Binder design against the DUF2258 domain-containing protein from Thermoprotei: a residue-by-residue case study

The target is the DUF2258 domain-containing protein from Thermoprotei, and the binder is a small helical protein.

Target sequence: MPVVSSGVIRLKYAVDKIKRSLLVEGVNPEAVREAGDVLDALVKDKMLELKLSDEDVAEVEIAYSLEENKVVWDKESLKITVYKPLAELEALIKEKVEEEAKKISAEVSELRSKIERVKRELSEIINRLSELEKSL

Starting binder sequence: GLDELFEMLEDLSDDNGLLDNEEIAQVVGEYYEKNIKGISPDFVRKEMLLYMKKQSNEDGKISLDKAISLIEVYSDWVYELANEDGELDEDSLN

Computed backbone of the complex, before any changes:
Amino acid sequence: MPVVSSGVIRLKYAVDKIKRSLLVEGVNPEAVREAGDVLDALVKDKMLELKLSDEDVAEVEIAYSLEENKVVWDKESLKITVYKPLAELEALIKEKVEEEAKKISAEVSELRSKIERVKRELSEIINRLSELEKSL
Amino acid sequence: GLDELFEMLEDLSDDNGLLDNEEIAQVVGEYYEKNIKGISPDFVRKEMLLYMKKQSNEDGKISLDKAISLIEVYSDWVYELANEDGELDEDSLN
Repeated sequence: MPVVSSGVIRLKYAVDKIKRSLLVEGVNPEAVREAGDVLDALVKDKMLELKLSDEDVAEVEIAYSLEENKVVWDKESLKITVYKPLAELEALIKEKVEEEAKKISAEVSELRSKIERVKRELSEIINRLSELEKSL
Repeated sequence: GLDELFEMLEDLSDDNGLLDNEEIAQVVGEYYEKNIKGISPDFVRKEMLLYMKKQSNEDGKISLDKAISLIEVYSDWVYELANEDGELDEDSLN
């Protein structure tokens, strides 16, 4: 089953790039146009699922078959590979690391409070035992 | 708005209802030069020839119906690139 790719392009252009690739391969132009409408819906659903926008840079790949003047998409083969600038990725990683550091700090602070509570309770027990010992 | 273009192409068809690829590419390039600011007619011509290569017969000719359908696919792409004022974003072409 042949695979067609948009190449690396902004997502808003990906379906049109695939349509043009099919024209280059000799696929009937009316079939290309009809298939494009179907693919546009498939890509938009996938973009919503993956929280992608028209401005994201990605490669869209999908397998298809030709059935009597029609392009039939293999919906399960649809693959969107997203590309981000290195600086943007580094910023996202830094933000995630800082977020996790804050969570860890909060957990340590909570644990410290529990330890101090236990220490207070243990001191109280020691004091009660000491008082009991003296009354004997 | 492609009706004017399709009428011109119908007038260019031969006795068998076929059109020459080079004539289609030239006419389409001139049409978009006139209708979309910043578009290169030579770029459009070269793109159209690429898309028609495997759509044409041995003589480099294509039927009017197939040419119309192919141009409609290309038009969807071109107007996707153009802004609301009919201007092409030069970065989008690269």

No affinity was measured here; the structures and the verdict on every mutation alike come from computed predictions.

Round 1. The starting binder, the first running best, received two mutations in helix 4, Leu81 to Ala and Glu84 to Asp. The modelled interface improved, and both were carried forward. Leu81 had packed against the target's Tyr13, and the much smaller Ala81 still did. The larger change was at position 84. Glu84 had made no steady contact, whereas Asp84 formed salt bridges with the target's Arg10 and Lys12, packed on Lys12 and hydrogen-bonded to Tyr13, despite lying near the like-charged Glu55. An acid suits this basic patch, so the new contacts at 84 probably account for much of the gain, though the two mutations were not tested apart.

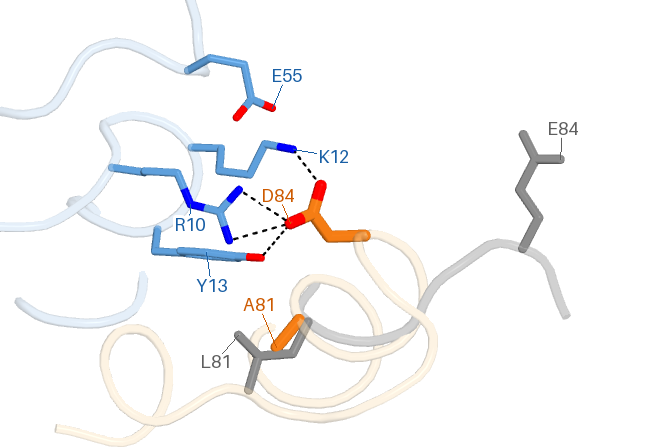
Leu81 to Ala and Glu84 to Asp near the target's Arg10, Lys12, Tyr13 and Glu55, with the old side chains gray, the new ones orange and the target's residues blue. The close-ups each come from a single predicted structure, whose polar contacts are dashed; the discussion ignores those that don't recur across predictions.

Round 2. Gln55 in helix 3 was changed to Phe, and Leu93, in the loop near the binder's end, to Trp. Together they were predicted to impair binding severely, and the running best stood. The side chain of Gln55 had hydrogen-bonded to the target's backbone at Leu23 and Val27 while packing on Gly26 and Pro29. Phe55 kept that packing and added Val27, but lost both hydrogen bonds. A likely reason for the loss is that a hydrocarbon ring cannot satisfy polar backbone groups. Leu93 had only grazed the target's Arg20, and Trp93 made no steady contact.

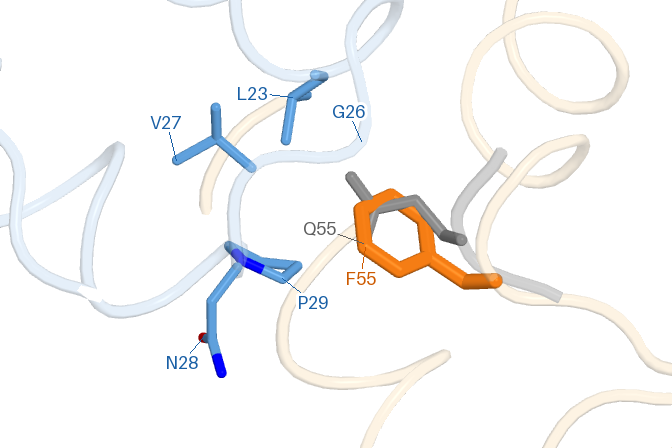
Gln55 to Phe beside the target's Leu23, Gly26, Val27, Asn28 and Pro29.

Round 3. Two acids of helix 4 were replaced, Asp76 by Tyr and Asp84 by Leu. A large predicted loss followed, and neither mutation was kept. In the running best, Asp76 formed a salt bridge with the target's Lys19, while Asp84 held Arg10, Lys12 and Tyr13. The variant gave no reliable model of its bound state, so its new contacts cannot be read. Since neither Tyr nor Leu carries a charge, the loss of pairing with the target's basic residues is a reasonable explanation.

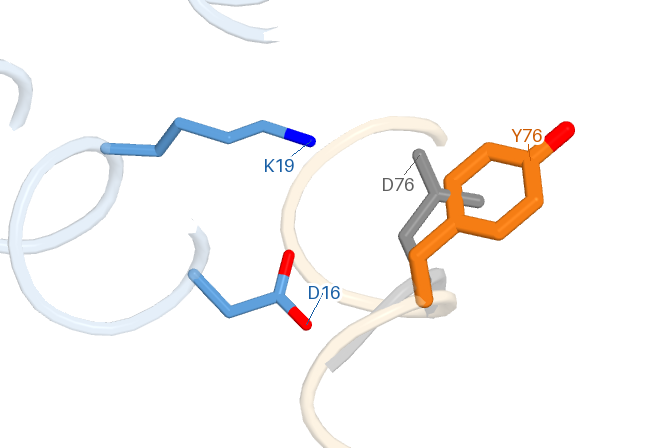
Asp76 to Tyr near the target's Asp16 and Lys19, with the variant laid onto the earlier design's pose.

Round 4. This variant combined Lys54 to Met in helix 3, Glu72 to Asp and Trp77 to His in helix 4, and Asp85 to Trp in the loop that follows. The modelled interface deteriorated greatly, and the running best was unchanged. Lys54 had packed on the target's Glu25, Glu72 had paired with Arg33, and Trp77 had lain against Tyr13, Asp16 and Arg20; Asp85 had no steady contact. With the complex not confidently placed, the four effects cannot be separated. One plausible contributor is His77, a smaller and more polar ring than the Trp it replaced.

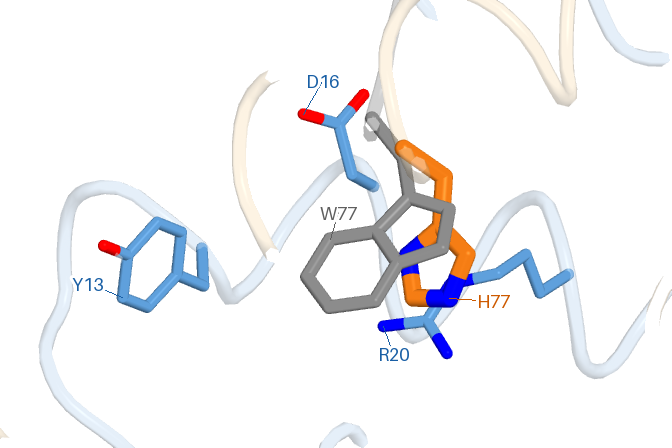
Trp77 to His near the target's Tyr13, Asp16 and Arg20, with the variant laid onto the earlier design's pose.

Round 5. Four mutations fell along helix 4: Leu70 to Tyr, Val73 to Trp, Trp77 to Lys and Ala81 to Met. Binding was predicted to suffer badly, so all four were dropped. Leu70 had packed on the target's Leu23 and Pro29, Val73 on Lys19, Leu23, Val32 and Arg33, Trp77 on Tyr13, Asp16 and Arg20, and Ala81 on Tyr13. No trustworthy arrangement emerged for the replacements. Three of them add bulk to surfaces already in contact, which may have been more than the interface could accommodate, but no single change can be blamed.

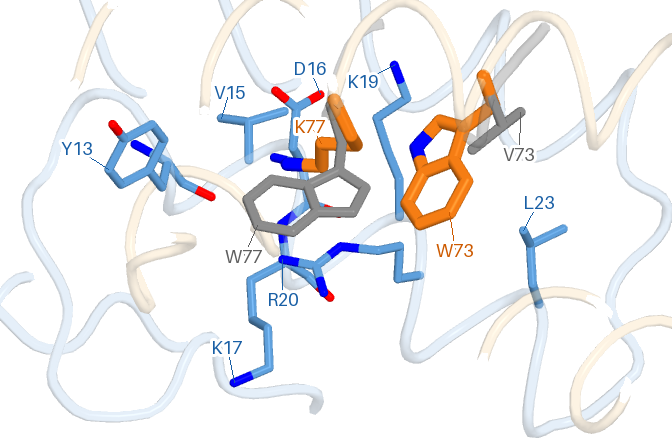
Val73 to Trp and Trp77 to Lys near the target's Tyr13, Val15, Asp16, Lys17, Lys19, Arg20 and Leu23, with the variant laid onto the earlier design's pose.

Round 6. Gln55 was changed to Asn and Ser92, in the final loop, to Phe. The result was a large predicted loss, and the running best was retained. Asn55 kept only the packing on the target's Pro29, losing Gly26 and the hydrogen bonds to the backbone of Leu23 and Val27. Asn has the same amide as Gln on a shorter side chain, so reach is the probable problem. Ser92 had packed on Tyr13 and used its own backbone to hydrogen-bond to Arg20; Phe92 made only slight contact with Arg20. New contacts from Asp89 to Tyr13 and from Asp91 to Arg10 did not compensate.

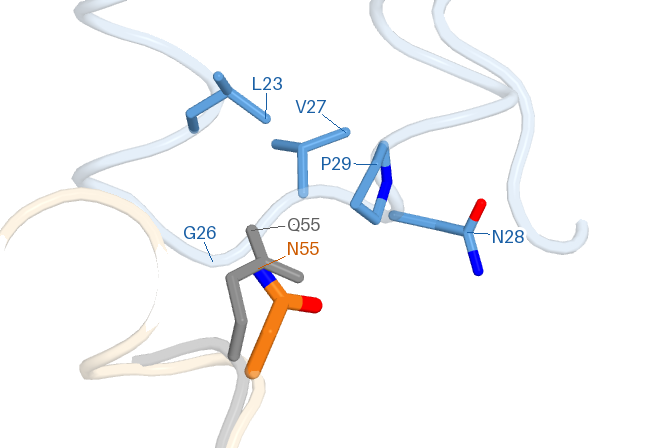
Gln55 to Asn beside the target's Leu23, Gly26, Val27, Asn28 and Pro29.

Round 7. Two acids became their amides, Glu47 to Gln in helix 3 and Asp84 to Gln in helix 4. The modelled interface was much worse, and the mutations were not adopted. Glu47 had made only passing contact with the target's Arg20, while Asp84 formed the salt bridges with Arg10 and Lys12 and the hydrogen bond to Tyr13. The bound pose of the variant was uncertain. Gln is polar but uncharged, so the lost attraction to Arg10 and Lys12 is the likeliest cause.

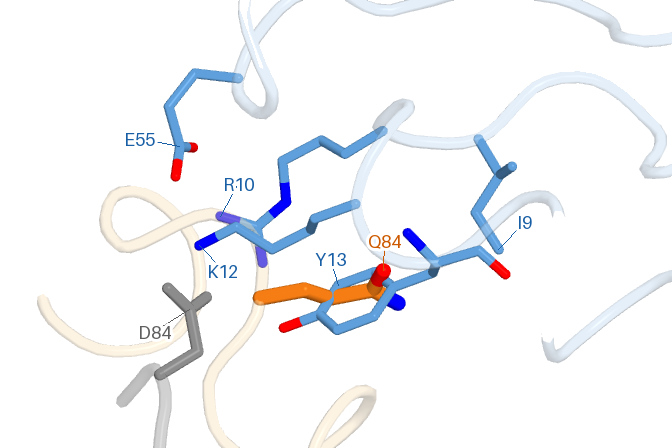
Asp84 to Gln near the target's Ile9, Arg10, Lys12, Tyr13 and Glu55, with the variant laid onto the earlier design's pose.

Round 8. Tyr51 in helix 3 was changed to Arg, and Ser69 in helix 4 to Ile. This pair was predicted to impair binding heavily, leaving the running best in place. Tyr51 had hydrogen-bonded to the target's Arg20 and packed on Arg20, Leu23 and Val24; Ser69 had packed on Pro29. The new contacts could not be modelled with confidence. Arg51 would bring a positive charge towards Arg20 in place of an aromatic ring, a probable source of repulsion, although Ile69 may also have contributed.

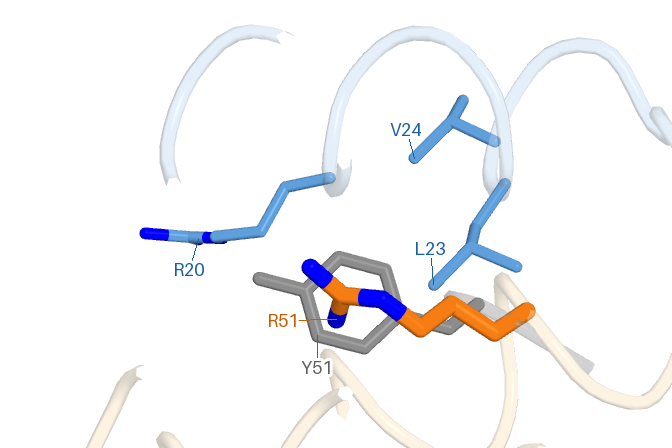
Tyr51 to Arg near the target's Arg20, Leu23 and Val24.

Round 9. Gln55 to Tyr, Trp77 to Phe, Asp84 to Glu and Ser92 to Asp were tried together. They brought a large predicted loss, and none was kept. Tyr55 still packed on the target's Gly26 and Pro29, added Val27 and kept the hydrogen bond to Val27's backbone, but lost the one to Leu23. Phe77 gave up Tyr13 and gained Lys19 and Leu23. Glu84 moved its salt bridge to Arg20, abandoning Arg10 and Lys12, and Asp92 had no steady contact. The extra length of Glu may explain the altered pairing at 84, but the overall loss belongs to the combination.

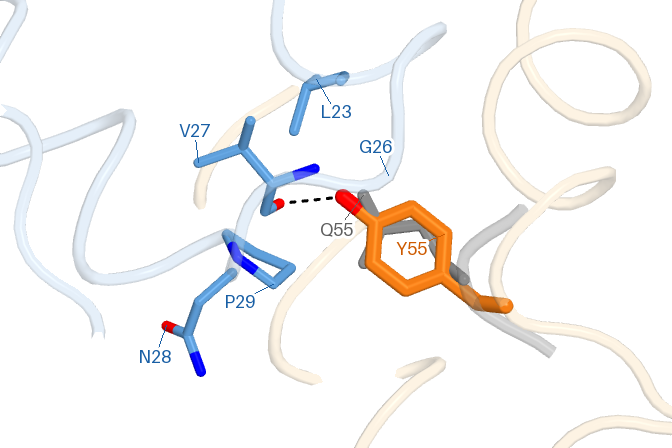
Gln55 to Tyr beside the target's Leu23, Gly26, Val27, Asn28 and Pro29.

Round 10. Gln26 in helix 2 was changed to Glu, Gln55 to Asn, Asp91 to Leu and Ser92 to Phe. Again the modelled interface deteriorated sharply, and the running best held. Gln26 had no steady target contact and Asp91 only brushed Ile9, so the main contacts at stake were those of Gln55 with Leu23, Gly26, Val27 and Pro29, and of Ser92 with Tyr13 and Arg20. The variant's pose was not dependable. The shorter reach of Asn55 is again a plausible cause, not an isolated one.

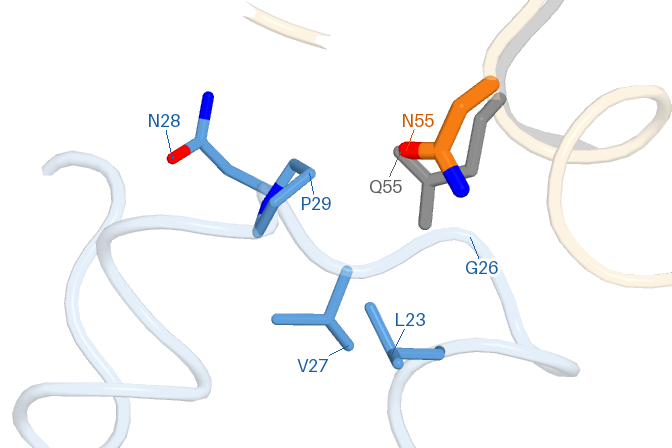
Gln55 to Asn beside the target's Leu23, Gly26, Val27, Asn28 and Pro29.

Round 11. Leu70 was changed to Val and Glu72 to Asn, both in helix 4. The pair was predicted to be neutral, and the running best was not replaced. Val70 kept its packing on the target's Pro29 but lost Leu23; Asn72 still packed on Arg33 but, being uncharged, lost the salt bridge. The modelled interface apparently tolerates both losses, which suggests that these contacts contribute modestly, unless one change offset the other.

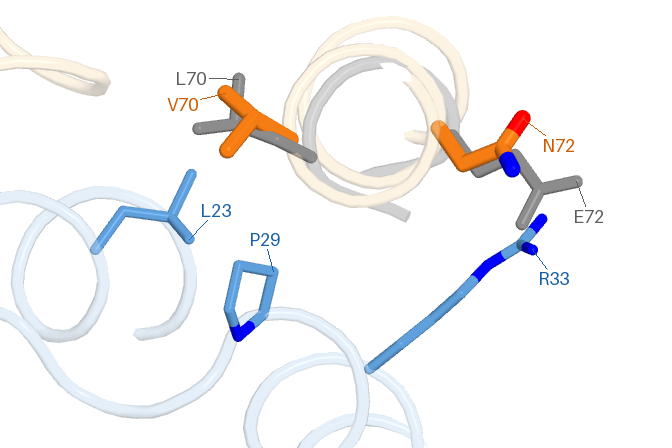
Leu70 to Val and Glu72 to Asn near the target's Leu23, Pro29 and Arg33.

Round 12. Trp77 was changed to Phe and Ser92 to Phe. This time there was a predicted gain, and both mutations entered the running best. Phe77 kept its packing on the target's Asp16 and Arg20, exchanging Tyr13 for Lys19 and Leu23. Phe92 retained the backbone hydrogen bond to Arg20 but not the packing on Tyr13. Elsewhere, Lys54 gained a salt bridge with Glu25, and Asp89 hydrogen-bonded to Tyr13 and packed on it. A smaller aromatic ring evidently suffices at 77, but the contacts do not show which mutation produced the gain. Each had also appeared in a losing combination with Gln55 replaced.

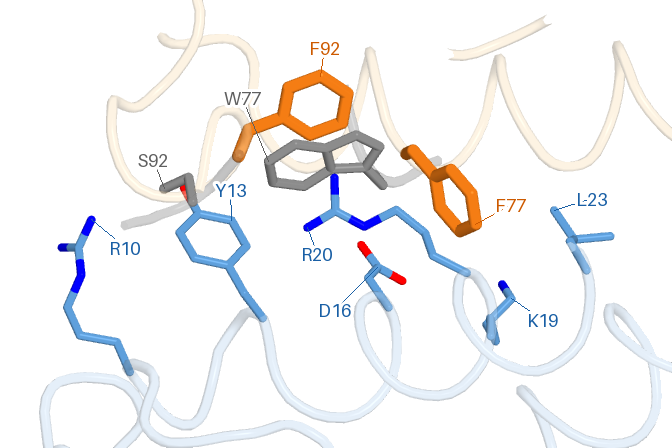
Trp77 to Phe and Ser92 to Phe near the target's Arg10, Tyr13, Asp16, Lys19, Arg20 and Leu23.

Round 13. Tyr51 to Phe, Phe77 to Leu, Asp89 to Asn and Phe92 to Pro formed the next set. The modelled interface deteriorated, and the running best remained. Phe51 matched the packing of Tyr51 on the target's Arg20, Leu23 and Val24. Leu77 lost Leu23 while keeping Asp16, Lys19 and Arg20. Asn89 lost the salt bridge with Arg10 and the hydrogen bond to Tyr13, and Pro92 lost the backbone hydrogen bond to Arg20. Removing the charge at 89 probably hurt, though it shares the blame with the other changes.

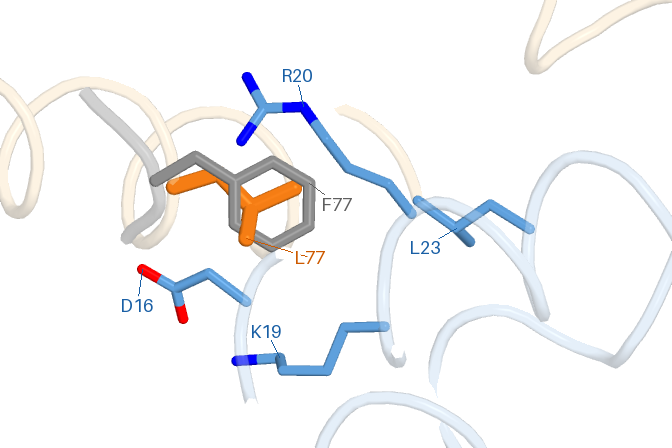
Phe77 to Leu near the target's Asp16, Lys19, Arg20 and Leu23.

Round 14. Helix 4 received Ser69 to Val, Leu70 to Ile and Glu80 to Lys, and the following loop Leu88 to Phe. Binding was predicted to improve, and all four were carried forward. Glu80 had sat near the like-charged Asp16 of the target; Lys80 formed a salt bridge with it, packed on Tyr13 and hydrogen-bonded to the backbone of Lys12. Val69 packed on Pro29 and Arg33, where Ser69 had made only light contact. Ile70 kept Pro29 but lost Leu23, and position 88 had no steady contact before or after. Turning repulsion into attraction at 80 is the most obvious reason for the gain, though it was not tested alone.

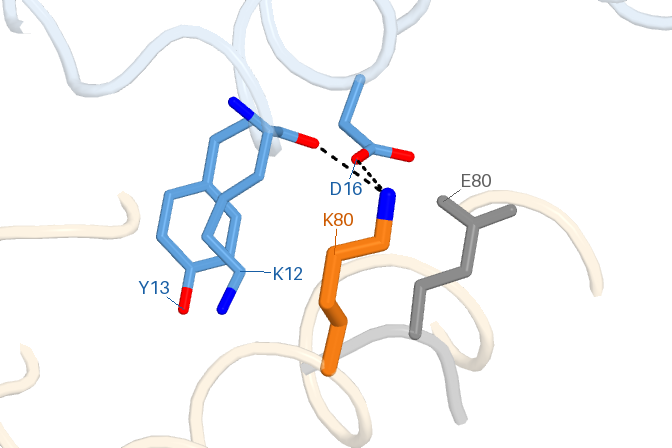
Glu80 to Lys near the target's Lys12, Tyr13 and Asp16.

Round 15. The mutations were Gln55 to Phe, Val69 to Tyr, Phe77 to Arg and Leu93 to Met. Together they caused a large predicted loss and were discarded. Phe55 packed on the target's Leu23, Gly26, Val27 and Pro29 but again lacked the backbone hydrogen bonds. Tyr69 kept Pro29 and Arg33 and added Glu30. Arg77 kept only Asp16 of the contacts Phe77 had made with Tyr13, Asp16 and Lys17, and its charge lay near Arg20. Met93 had no steady contact. The polar loss at 55 and the like charges at 77 both fit the result.

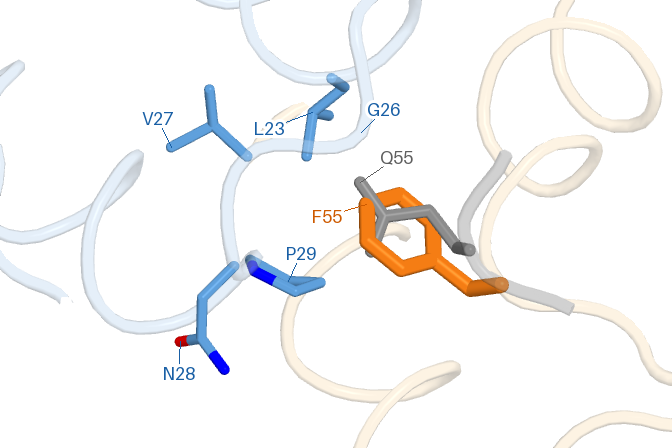
Gln55 to Phe beside the target's Leu23, Gly26, Val27, Asn28 and Pro29.

Round 16. Glu47 and Ala81 were both changed to Trp. The modelled interface became far worse, so the running best survived. Glu47 had by now formed a salt bridge with the target's Arg20, and Trp47 made no steady contact. Trp81 touched Tyr13 as lightly as Ala81 had, so its added bulk bought nothing visible. Loss of the charge pair at 47 is a sensible partial explanation, but the contacts do not fully account for so large a drop.

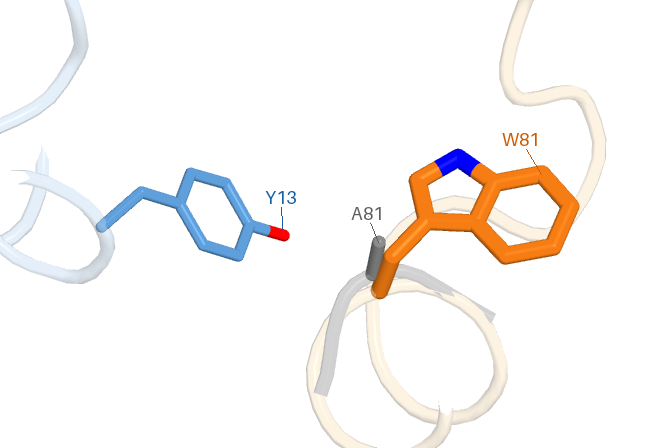
Ala81 to Trp near the target's Tyr13.

Round 17. Glu47 to Met, Leu50 to Lys and Gln55 to Arg in helix 3 were joined by Phe92 to Leu in the final loop. A predicted loss resulted, and no mutation was kept. Met47 lost the salt bridge with the target's Arg20. Lys50 still packed on Val24. Arg55 kept Gly26 and Pro29 but exchanged the hydrogen bonds to the backbone of Leu23 and Val27 for one to Gly26. Leu92 kept Tyr13 and lost Ile9. Uncharged Met cannot replace Glu opposite Arg20, which probably contributed alongside the poorer fit at 55.

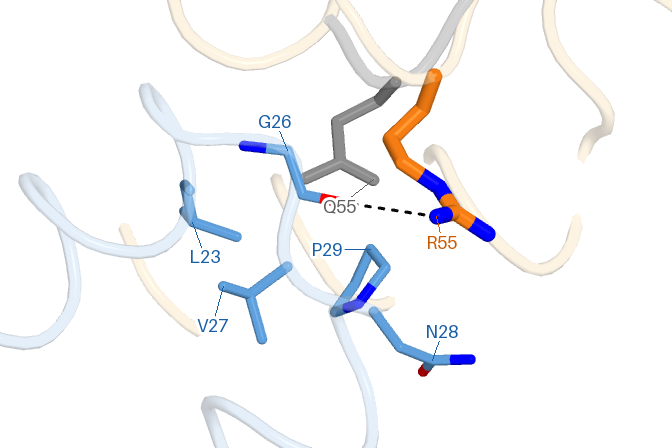
Gln55 to Arg beside the target's Leu23, Gly26, Val27, Asn28 and Pro29.

The overall best was therefore the design from round 14, with a modelled interface far better than that of the starting binder. It carries Val69, Ile70, Phe77, Lys80, Ala81, Asp84, Phe88 and Phe92.

Final binder sequence: GLDELFEMLEDLSDDNGLLDNEEIAQVVGEYYEKNIKGISPDFVRKEMLLYMKKQSNEDGKISLDKAIVIIEVYSDFVYKAANDDGEFDEDFLN

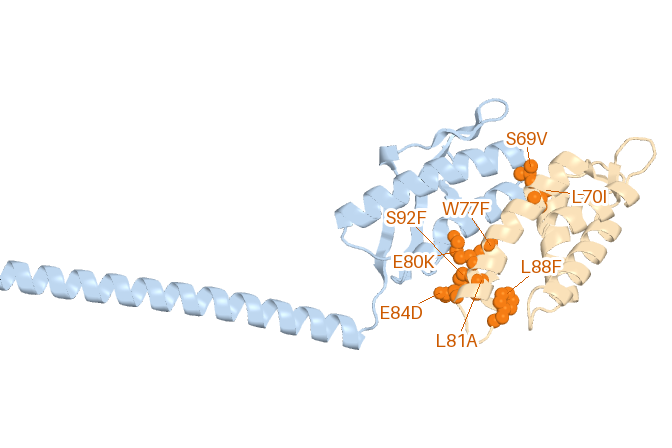
The whole final complex, with the target pale blue, the binder pale orange and the side chains that differ from the start shown as orange spheres.

What this target wants from a binder, as far as the predictions show, is charge matched to charge around a compact, partly aromatic core. They favor Gln at 55, where the side chain reaches the target's backbone at Leu23 and Val27; Phe, Tyr, Asn and Arg all appeared only in losing sets. They favor Asp at 84, facing Arg10 and Lys12, over Glu, Gln or Leu, and a basic Lys at 80, facing Asp16. An acid at 47 suits Arg20, since Gln, Trp and Met there all accompanied losses.

At 77, an aromatic side chain is favored: Phe was carried forward, while His, Lys, Leu and Arg came with losses. Tyr51 packs on Arg20 and Leu23, and Arg there is best avoided. Around Pro29, small or medium hydrophobic side chains at 69 and 70 serve well, and Ala is enough at 81, where Met and Trp accompanied losses. Phe at 92 is acceptable once Gln55 is in place. The salt bridge from 72 to Arg33 looks less critical, as Asn was tolerated there alongside Val70. Most of these mutations were tested in company, so each preference is a working guide rather than an isolated effect. The broad cautions are to avoid placing like charges together, stripping charge from paired acids, or trading backbone hydrogen bonds for extra hydrophobic surface.